The target was acyl carrier protein from Buchnera aphidicola subsp. Baizongia pistaciae: MQNIEKKIKKIIAQQLGLIEQKITNESLLVEDLNADSLDIVELIMAFEEEFNIEITDEEAENLTSVQSIFDIIKKYVF

The starting binder was a nanobody, numbered here straight along its chain: QVQLVESGGGLVQAGGSLRLSCAASGSGVGSFNRGWYRQAPGKQRELVAAIFVSGFEAYADSVKGRFTISRDNAKNTVYLQMNSLKPGDTAVYYCNLFQNRKGDREEYWGQGTQVTVSS

Predicted structure:
């Protein structure tokens, strides 16, 4: 669903202080978007609240790109 | 202990409208996301629309702009307003409660309501 992906990008932009249009599915959280470990924890908490999910520690370790976030959220929603 | 009752399905001409309702009862139902899914004969069940506890609404691309999900928290009821109906919208529509906790998906399904759109 396209509007879920847009919402995820909006959350990333808000949390990291970025322009939403510069975020792509292929963007790497650390290398491209300059997220640190605290940013990643805060992103996870924001997604858990927005989508009413609880992300496992194993899934959190695999959050490297915007696409990986989409894949996790889609798994729990769909 | 959780029960879902769908209503509002039926036969309608193309271009027409229907409003589906799904009343939820049981302990803790307010903590679940709400969804409408549909399944046409010979096809896989697909998400039509969802409304999350946060209030965020998601729609399948095929229904965006025509269908609207809404809720009445006091009645534990979710609605699907379906406008500009097409024959391709013909399906059994299912109400669903869902949430995920530490990789565990918890969900409940209604029995479904038939929507038939004639040309």
């Amino acid at each position: 669903m396209q509007n879920i992906e847009k919402k995820i990008k909006k959350i990333i932009a808000q949390q990291l202080g970025l322009i939403e249009q510069k975020i792509t599915n292929e963007s790497l959280l650390v290398e491209d978007l300059n997220a640190d470990s605290l940013d990643i924890v805060e992103l996870i908490m924001a997604f858990e609240e927005e989508f009413n999910i609880e992300i496992t520690d194993e899934e959190a370790e695999n959050l490297t790109s915007v696409q990986s976030i989409f894949d996790i959220i889609k798994k729990y929603v769909f | 202990q959780v029960q879902l009752v769908e209503s509002g399905g039926g036969l309608v001409q193309a271009g027409g409208s229907l409003r589906l309702s799904c009343a939820a009862s049981g302990s803790g139902v307010g903590s679940f996301n709400r969804g409408w899914y549909r399944q046409a004969p010979g096809k896989q069940r697909e998400l039509v629309a969802a409304i999350f506890v946060s209030g965020f609404e998601a729609y399948a691309d095929s229904v965006k702009g025509r269908f609207t999900i809404s809720r009445d928290n006091a009645k534990n009821t979710v609605y699907l307003q379906m406008n500009s109906l097409k024959p391709g919208d013909t399906a059994v529509y299912y109400c669903n409660l869902f949430q995920n906790r530490k990789g565990d998906r918890e969900e409940y399904w209604g029995q479904g309501t038939q929507v038939t759109v004639s040309s």

The site combined the target's N-terminus (M1 to K7), a helix end and loop (E49 to T56), and its C-terminus (K75 to F78). The nanobody's CDR2 covered target I4, F51 and V77, CDR1 met N52, and CDR3 ran beside I53, E54 and Y76. All structures and binding effects here came from a prediction model, and none was measured. Each mutant was built on and compared with the baseline, the best design up to that point.

## N100W

In the binder's CDR3, N100 lay against target I53 and Y76 and hydrogen-bonded to the backbones of E54 and Y76. Tryptophan here was predicted to be neutral. It kept the contacts with I53 and Y76, but the backbone bond to E54 disappeared, as did binder K102's packing against E54. The larger surface may have offset those losses.

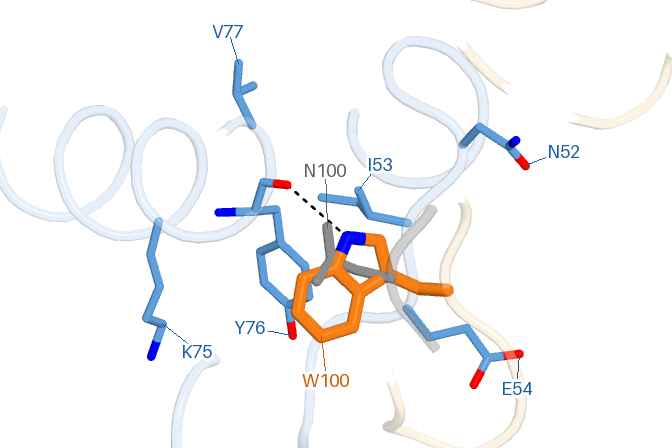
N100W, with the old side chain in gray, the new one in orange, and target residues including I53, E54 and Y76 in blue. Dashes in these pictures mark polar contacts in a single prediction; the text follows the consensus of the predictions, so the two can differ.

## F52L, Y59L and G103L

Binder F52, in CDR2, rested on target F51 and V77. Y59 only grazed target M1 and N3, and G103 brushed E54, T56 and Y76. With leucine at all three positions, predicted binding was weaker, and the model could not place the nanobody reliably. Losing the ring at 52 was a plausible cause, though this mutant could not separate the changes.

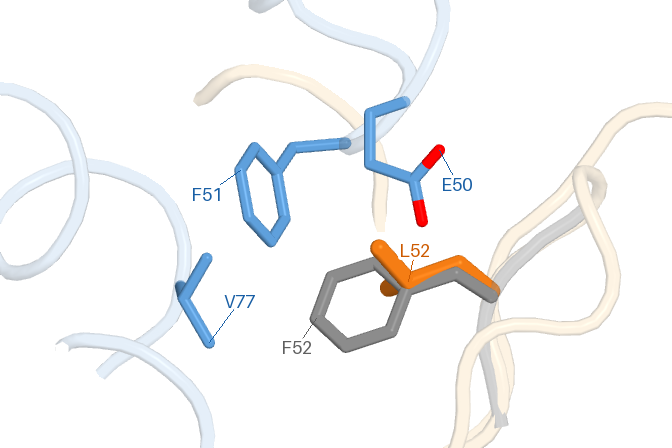
F52L laid onto the baseline's pose, beside target E50, F51 and V77.

## S31R, F32L and G103I

In CDR1, the backbone of S31 hydrogen-bonded to target N52, which F32 scarcely reached. These changes came with another replacement of G103, at the edge of CDR3. The mutant was predicted to bind more weakly and had no dependable pose. Glycine permits backbone shapes that isoleucine resists, but either CDR1 change could also have been responsible.

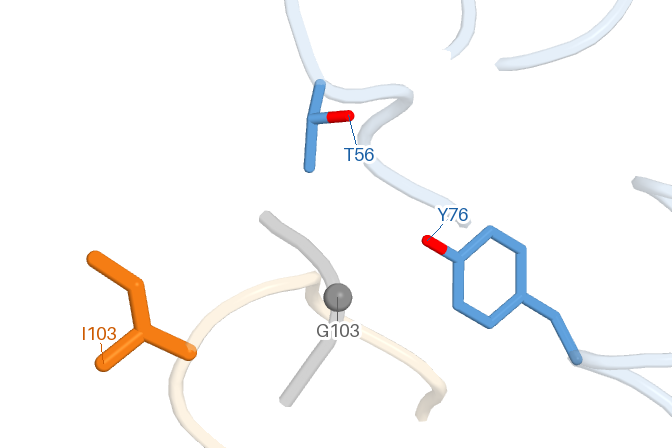
G103I laid onto the baseline's pose, near target T56 and Y76.

## R101N

Binder R101, in CDR3, hydrogen-bonded to target N52 and leaned against E54. Shortening it to asparagine left predicted binding essentially unchanged. N101 lost the bonds to N52 and made only glancing contact with E54. Exposed hydrogen bonds compete with water, which may be why these seemed dispensable.

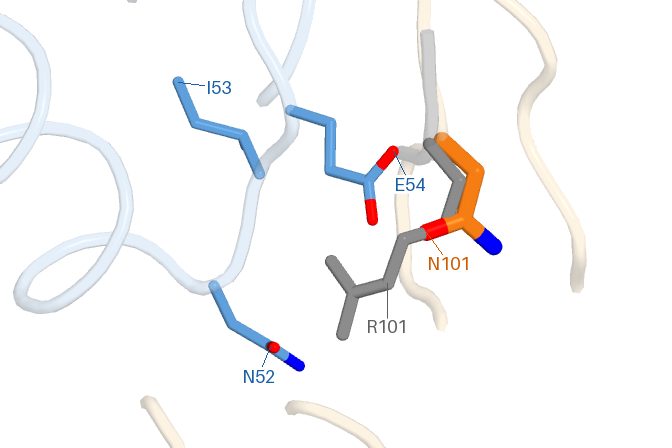
R101N beside target N52, I53 and E54.

## F52M

This mutant changed only F52, the binder ring lying against target F51 and V77. Methionine was predicted to be deleterious, and no convincing complex emerged. It is hydrophobic but flexible, so the patch probably needed a flat, rigid face as well as a greasy one.

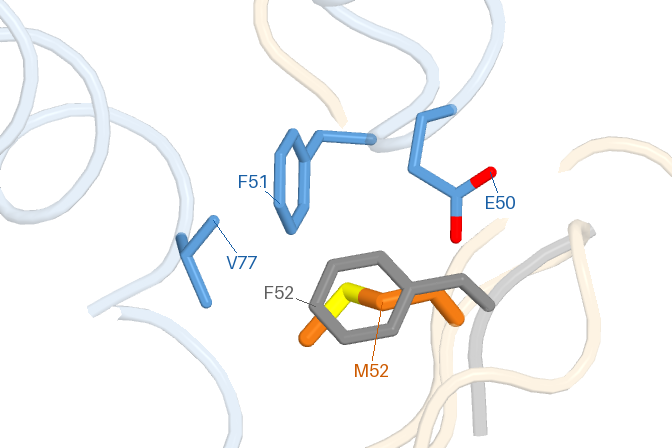
F52M near target E50, F51 and V77.

## A58V

A58, in the binder's CDR2, touched target I4. Predicted binding with valine was about the same. V58 met the same isoleucine and found no new partner, suggesting room for a little more bulk but no reward for it.

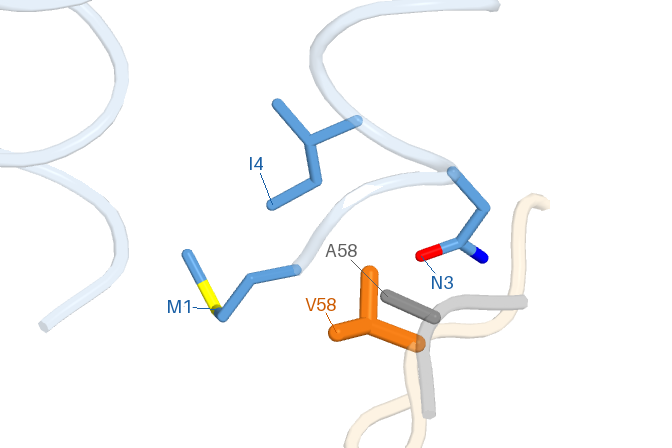
A58V beside target M1, N3 and I4.

## N100Q

Binder N100, which bridged target I53, E54 and Y76, was lengthened by one carbon. This mutant was predicted to bind more tightly and became the baseline. Q100 kept the packing and the backbone pairing with E54, while its other hydrogen bond moved from the backbone of Y76 to that of E54. Binder R101 also gained a salt bridge to E54. The benefit may have come from how the whole loop settled against this acidic residue.

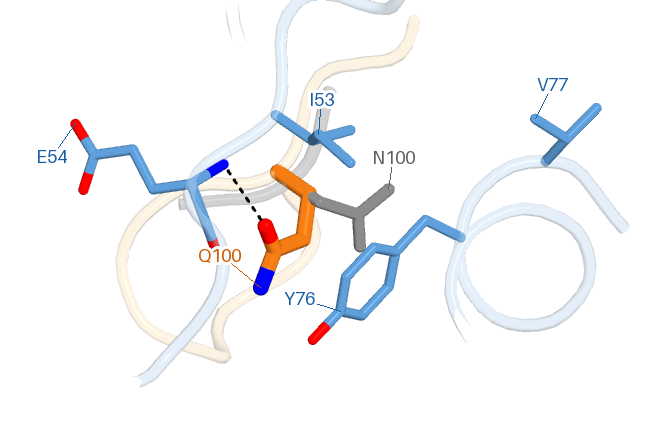
N100Q among target I53, E54, Y76 and V77.

## R105I

Farther along CDR3, binder R105 hydrogen-bonded to the backbone of target Y76. With isoleucine, predicted binding was much weaker and the pose became uncertain. A short hydrocarbon side chain cannot donate a bond to a backbone carbonyl, so the change probably removed a tether to the target's C-terminus.

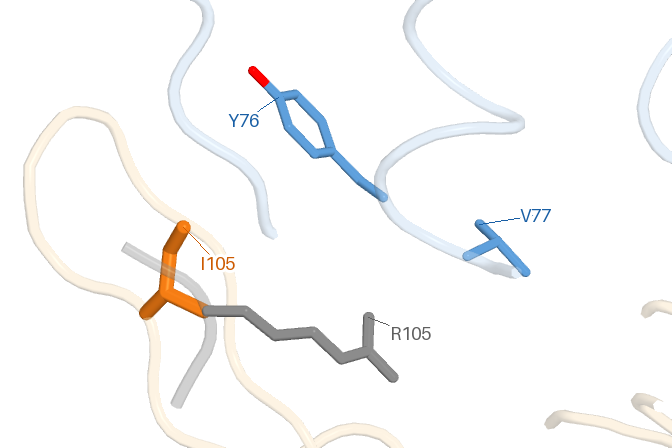
R105I laid onto the baseline's pose, near target Y76 and V77.

## F52M with Q100

Methionine again replaced binder F52 over target F51 and V77, this time with Q100 present. The change was predicted to be strongly deleterious, once more leaving no reliable pose. The improvement in CDR3 apparently could not make up for the missing ring.

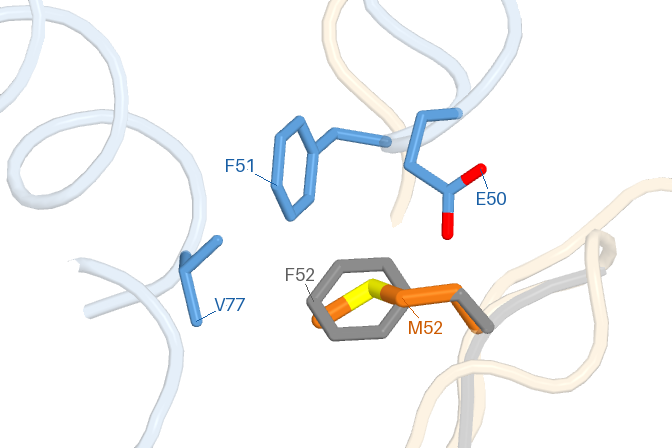
F52M in the Q100 design, near target E50, F51 and V77.

## F98L

F98, near the start of the binder's CDR3, made only marginal contact with target N52, Y76 and V77. Leucine made predicted binding much stronger, and this mutant became the baseline, with Q100 retained.

L98 nestled against target V77 and F78. Binder F52 now reached F78 too, N33 gained a hydrogen bond to N52, and K102 touched I55. In exchange, the binder lost hydrogen bonds from Y37 to V77 and from S54 to E50, along with A58's contact with I4. The smaller side chain likely let the target's hydrophobic tail fit more closely, outweighing those losses.

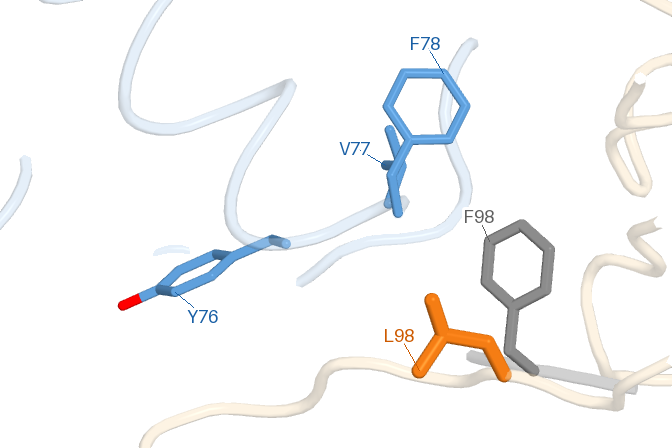
F98L beside target Y76, V77 and F78.

## F32L

Binder F32 had little contact with the target beyond brushing N52. Even so, the leucine mutant was predicted to bind far more weakly. L32 brushed N52 just as lightly, but contacts shifted elsewhere. Some formed, including binder Q99 with N52, while F52 lost target F78, Q100 lost I53, and N33 lost its bond to N52. The ring may have supported the binding loops from within the nanobody.

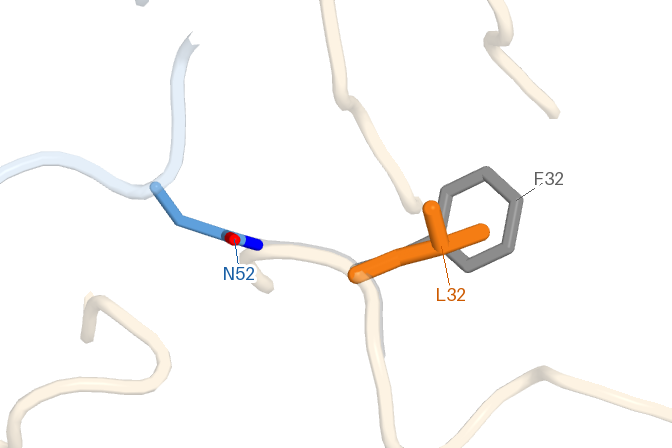
F32L near target N52.

## G30R, Y59P and R101I

Binder G30 had no consistent target contact, Y59 skimmed M1 and N3, and R101 lay along E54. Together, these changes were predicted to be highly deleterious. Each new residue had much the same contacts as the old one. Elsewhere, binder F52 parted from F78 and Q100 from I53, while D61 gained a bond to Q2. The pose seemed to have shifted, but no single change could be blamed from this mutant alone.

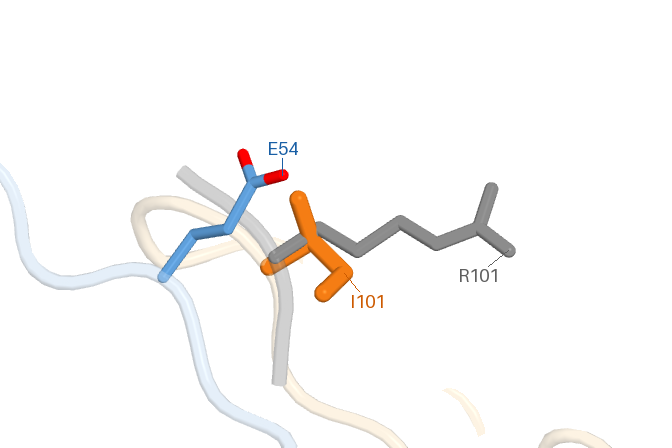
R101I in the triple mutant, beside target E54.

## R101I

Here isoleucine replaced binder R101, beside target E54, with no other change. Predicted binding was far weaker, so this change alone could produce a large drop. I101 still touched E54, and binder K102 gained a backbone bond there, but K102 lost I55 and N33 lost its bond to N52. Since uncharged asparagine had been tolerated in an earlier baseline, the trouble may have been a greasy, branched side chain next to a carboxylate, more than the missing charge.

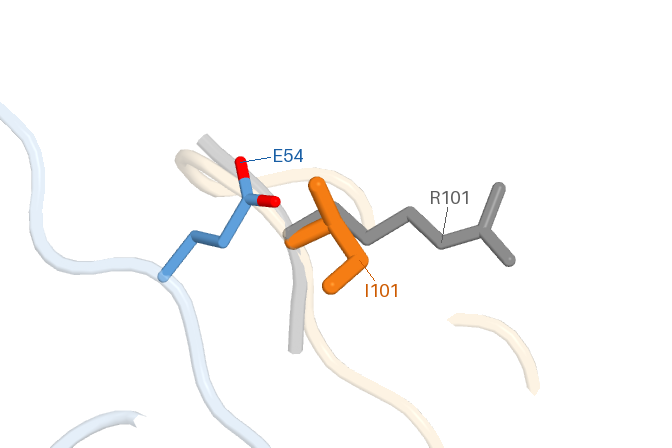
R101I alone, beside target E54.

## Y59P

Binder Y59, at the fringe of the interface near target M1 and N3, was changed on its own. Proline weakened predicted binding. P59 only grazed N3, and although the binder picked up contacts with E50, I4 and N3 through other residues, F52 lost F78 and Q100 lost I53. Proline's constrained backbone may have nudged this baseline away from its best fit.

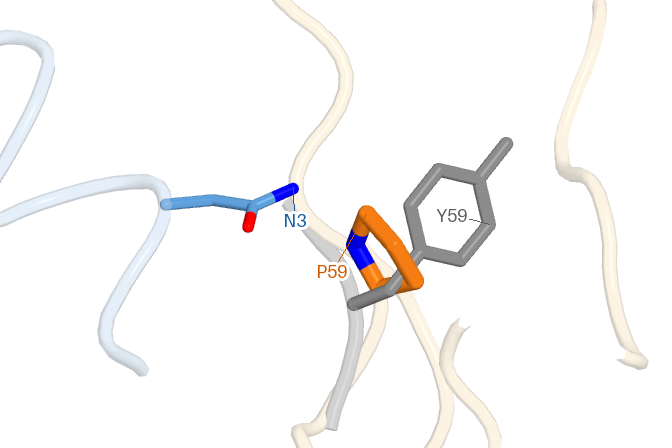
Y59P near target N3.

## F52W

In this baseline, binder F52 contacted target F51, V77 and F78. Tryptophan was predicted to be severely deleterious, and the model found no pose it could trust. Aromatic character was evidently not enough. Taken with the methionine mutants, this suggested a space closely matched to phenylalanine.

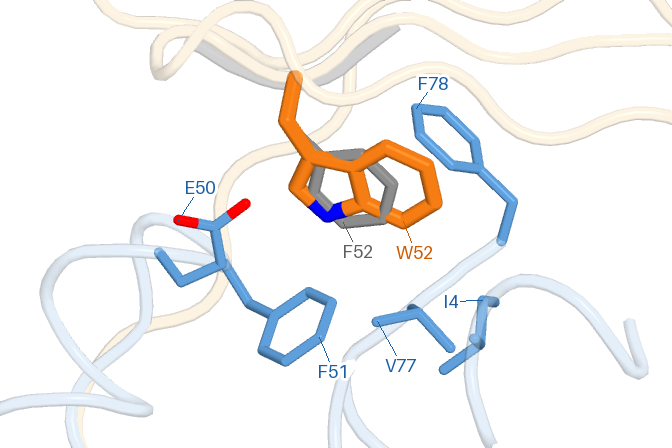
F52W among target I4, E50, F51, V77 and F78.

## N33Q

N33, in the binder's CDR1, hydrogen-bonded to the backbone of target F51 and both bonded to and rested against N52. The glutamine mutant was predicted to bind much more weakly, with no well-defined complex. Glutamine offers the same amide one carbon farther out, which was probably too far for such a closely spaced site.

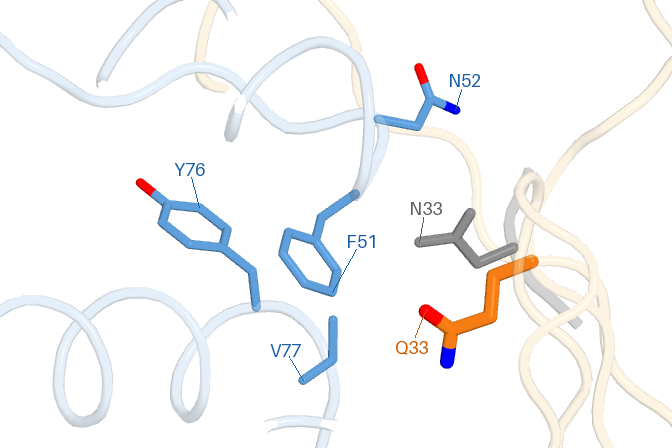
N33Q near target F51, N52, Y76 and V77.

## G28D, S31H and Q100N

Binder G28 made no lasting target contact, and S31 bonded through its backbone to target N52. Q100 lay against I53 and Y76 and paired with the backbone of E54. The combination was predicted to be beneficial and became the baseline, keeping L98 and restoring the original N100.

D28 stayed clear of the target, H31 kept the bond to N52, and N100 held E54 and Y76 but let go of I53. Binder K102 gained a backbone bond to E54 and lost I55, while N33 and R105 lost bonds to N52 and K75, respectively. These contacts did not explain the gain, and no one change could take the credit. Glutamine at 100, though helpful earlier, was not essential in this setting.

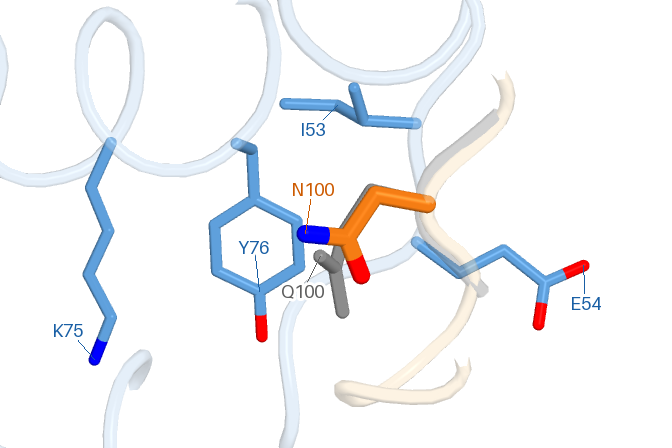
Q100N beside target I53, E54, K75 and Y76.

## Y59P with D28, H31 and N100

Binder Y59 now hydrogen-bonded through its backbone to target N3. This time proline was predicted to be neutral, and the baseline stayed as it was. P59 packed against N3, and binder S54, A58 and D61 gained contacts with E50, I4 and Q2. These may have balanced the loss of the backbone bonds from positions 57 and 59 to N3 and of F52's contact with F78. The cost of proline thus seemed to depend on the rest of the design.

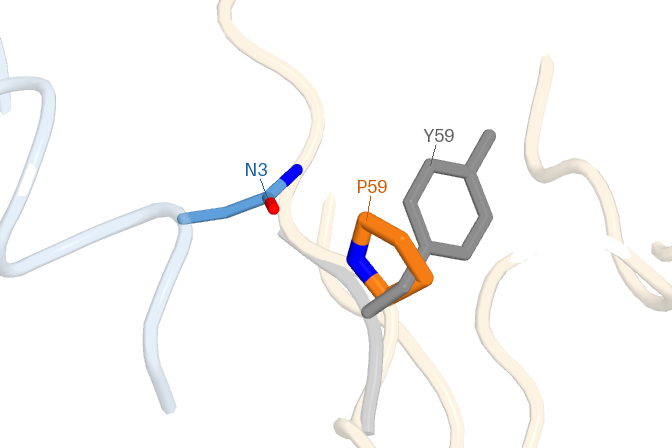
Y59P in the design carrying D28, H31 and N100, beside target N3.

## The final design and what the target favored

The best design overall carried G28D, S31H and F98L: QVQLVESGGGLVQAGGSLRLSCAASGSDVGHFNRGWYRQAPGKQRELVAAIFVSGFEAYADSVKGRFTISRDNAKNTVYLQMNSLKPGDTAVYYCNLLQNRKGDREEYWGQGTQVTVSS

It was predicted to bind much more tightly than the starting nanobody, with a confidently modelled interface.

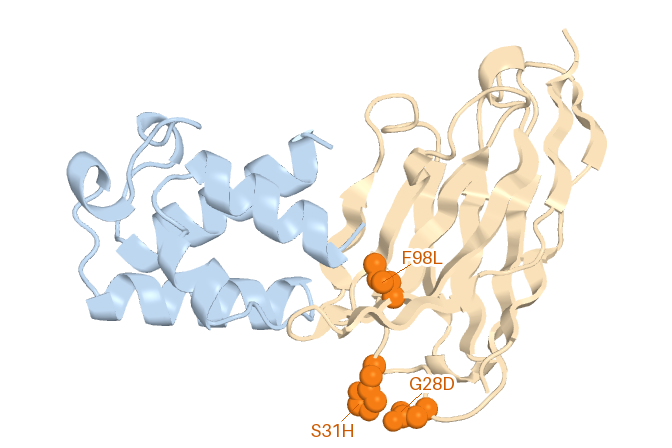
The final complex, with the target in pale blue, the binder in pale orange, and side chains that differ from the start as orange spheres.

The predictions favored a close hydrophobic fit around target F51, V77 and F78. That meant phenylalanine at binder position 52, where neither methionine nor tryptophan could substitute, and leucine in preference to phenylalanine at 98. Binder L47 and F56 extended this surface toward the target's N-terminus, although neither was varied.

Around that core, they favored polar side chains of the right reach: a short amide at 33 for the backbone of target F51, and arginine at 105 for the backbone of the C-terminal tail. Target E54 was best served by backbone pairing with binder 100 and 102 and a polar residue at 101, where arginine formed a salt bridge in the final design. Position 100 accepted several side chains, and 58 took alanine or valine.

The changes to avoid, by these predictions, were isoleucine at 101 or 105, a longer amide at 33, and leucine in place of F32, a ring that mattered despite hardly meeting the target. Proline at 59 was neutral at best.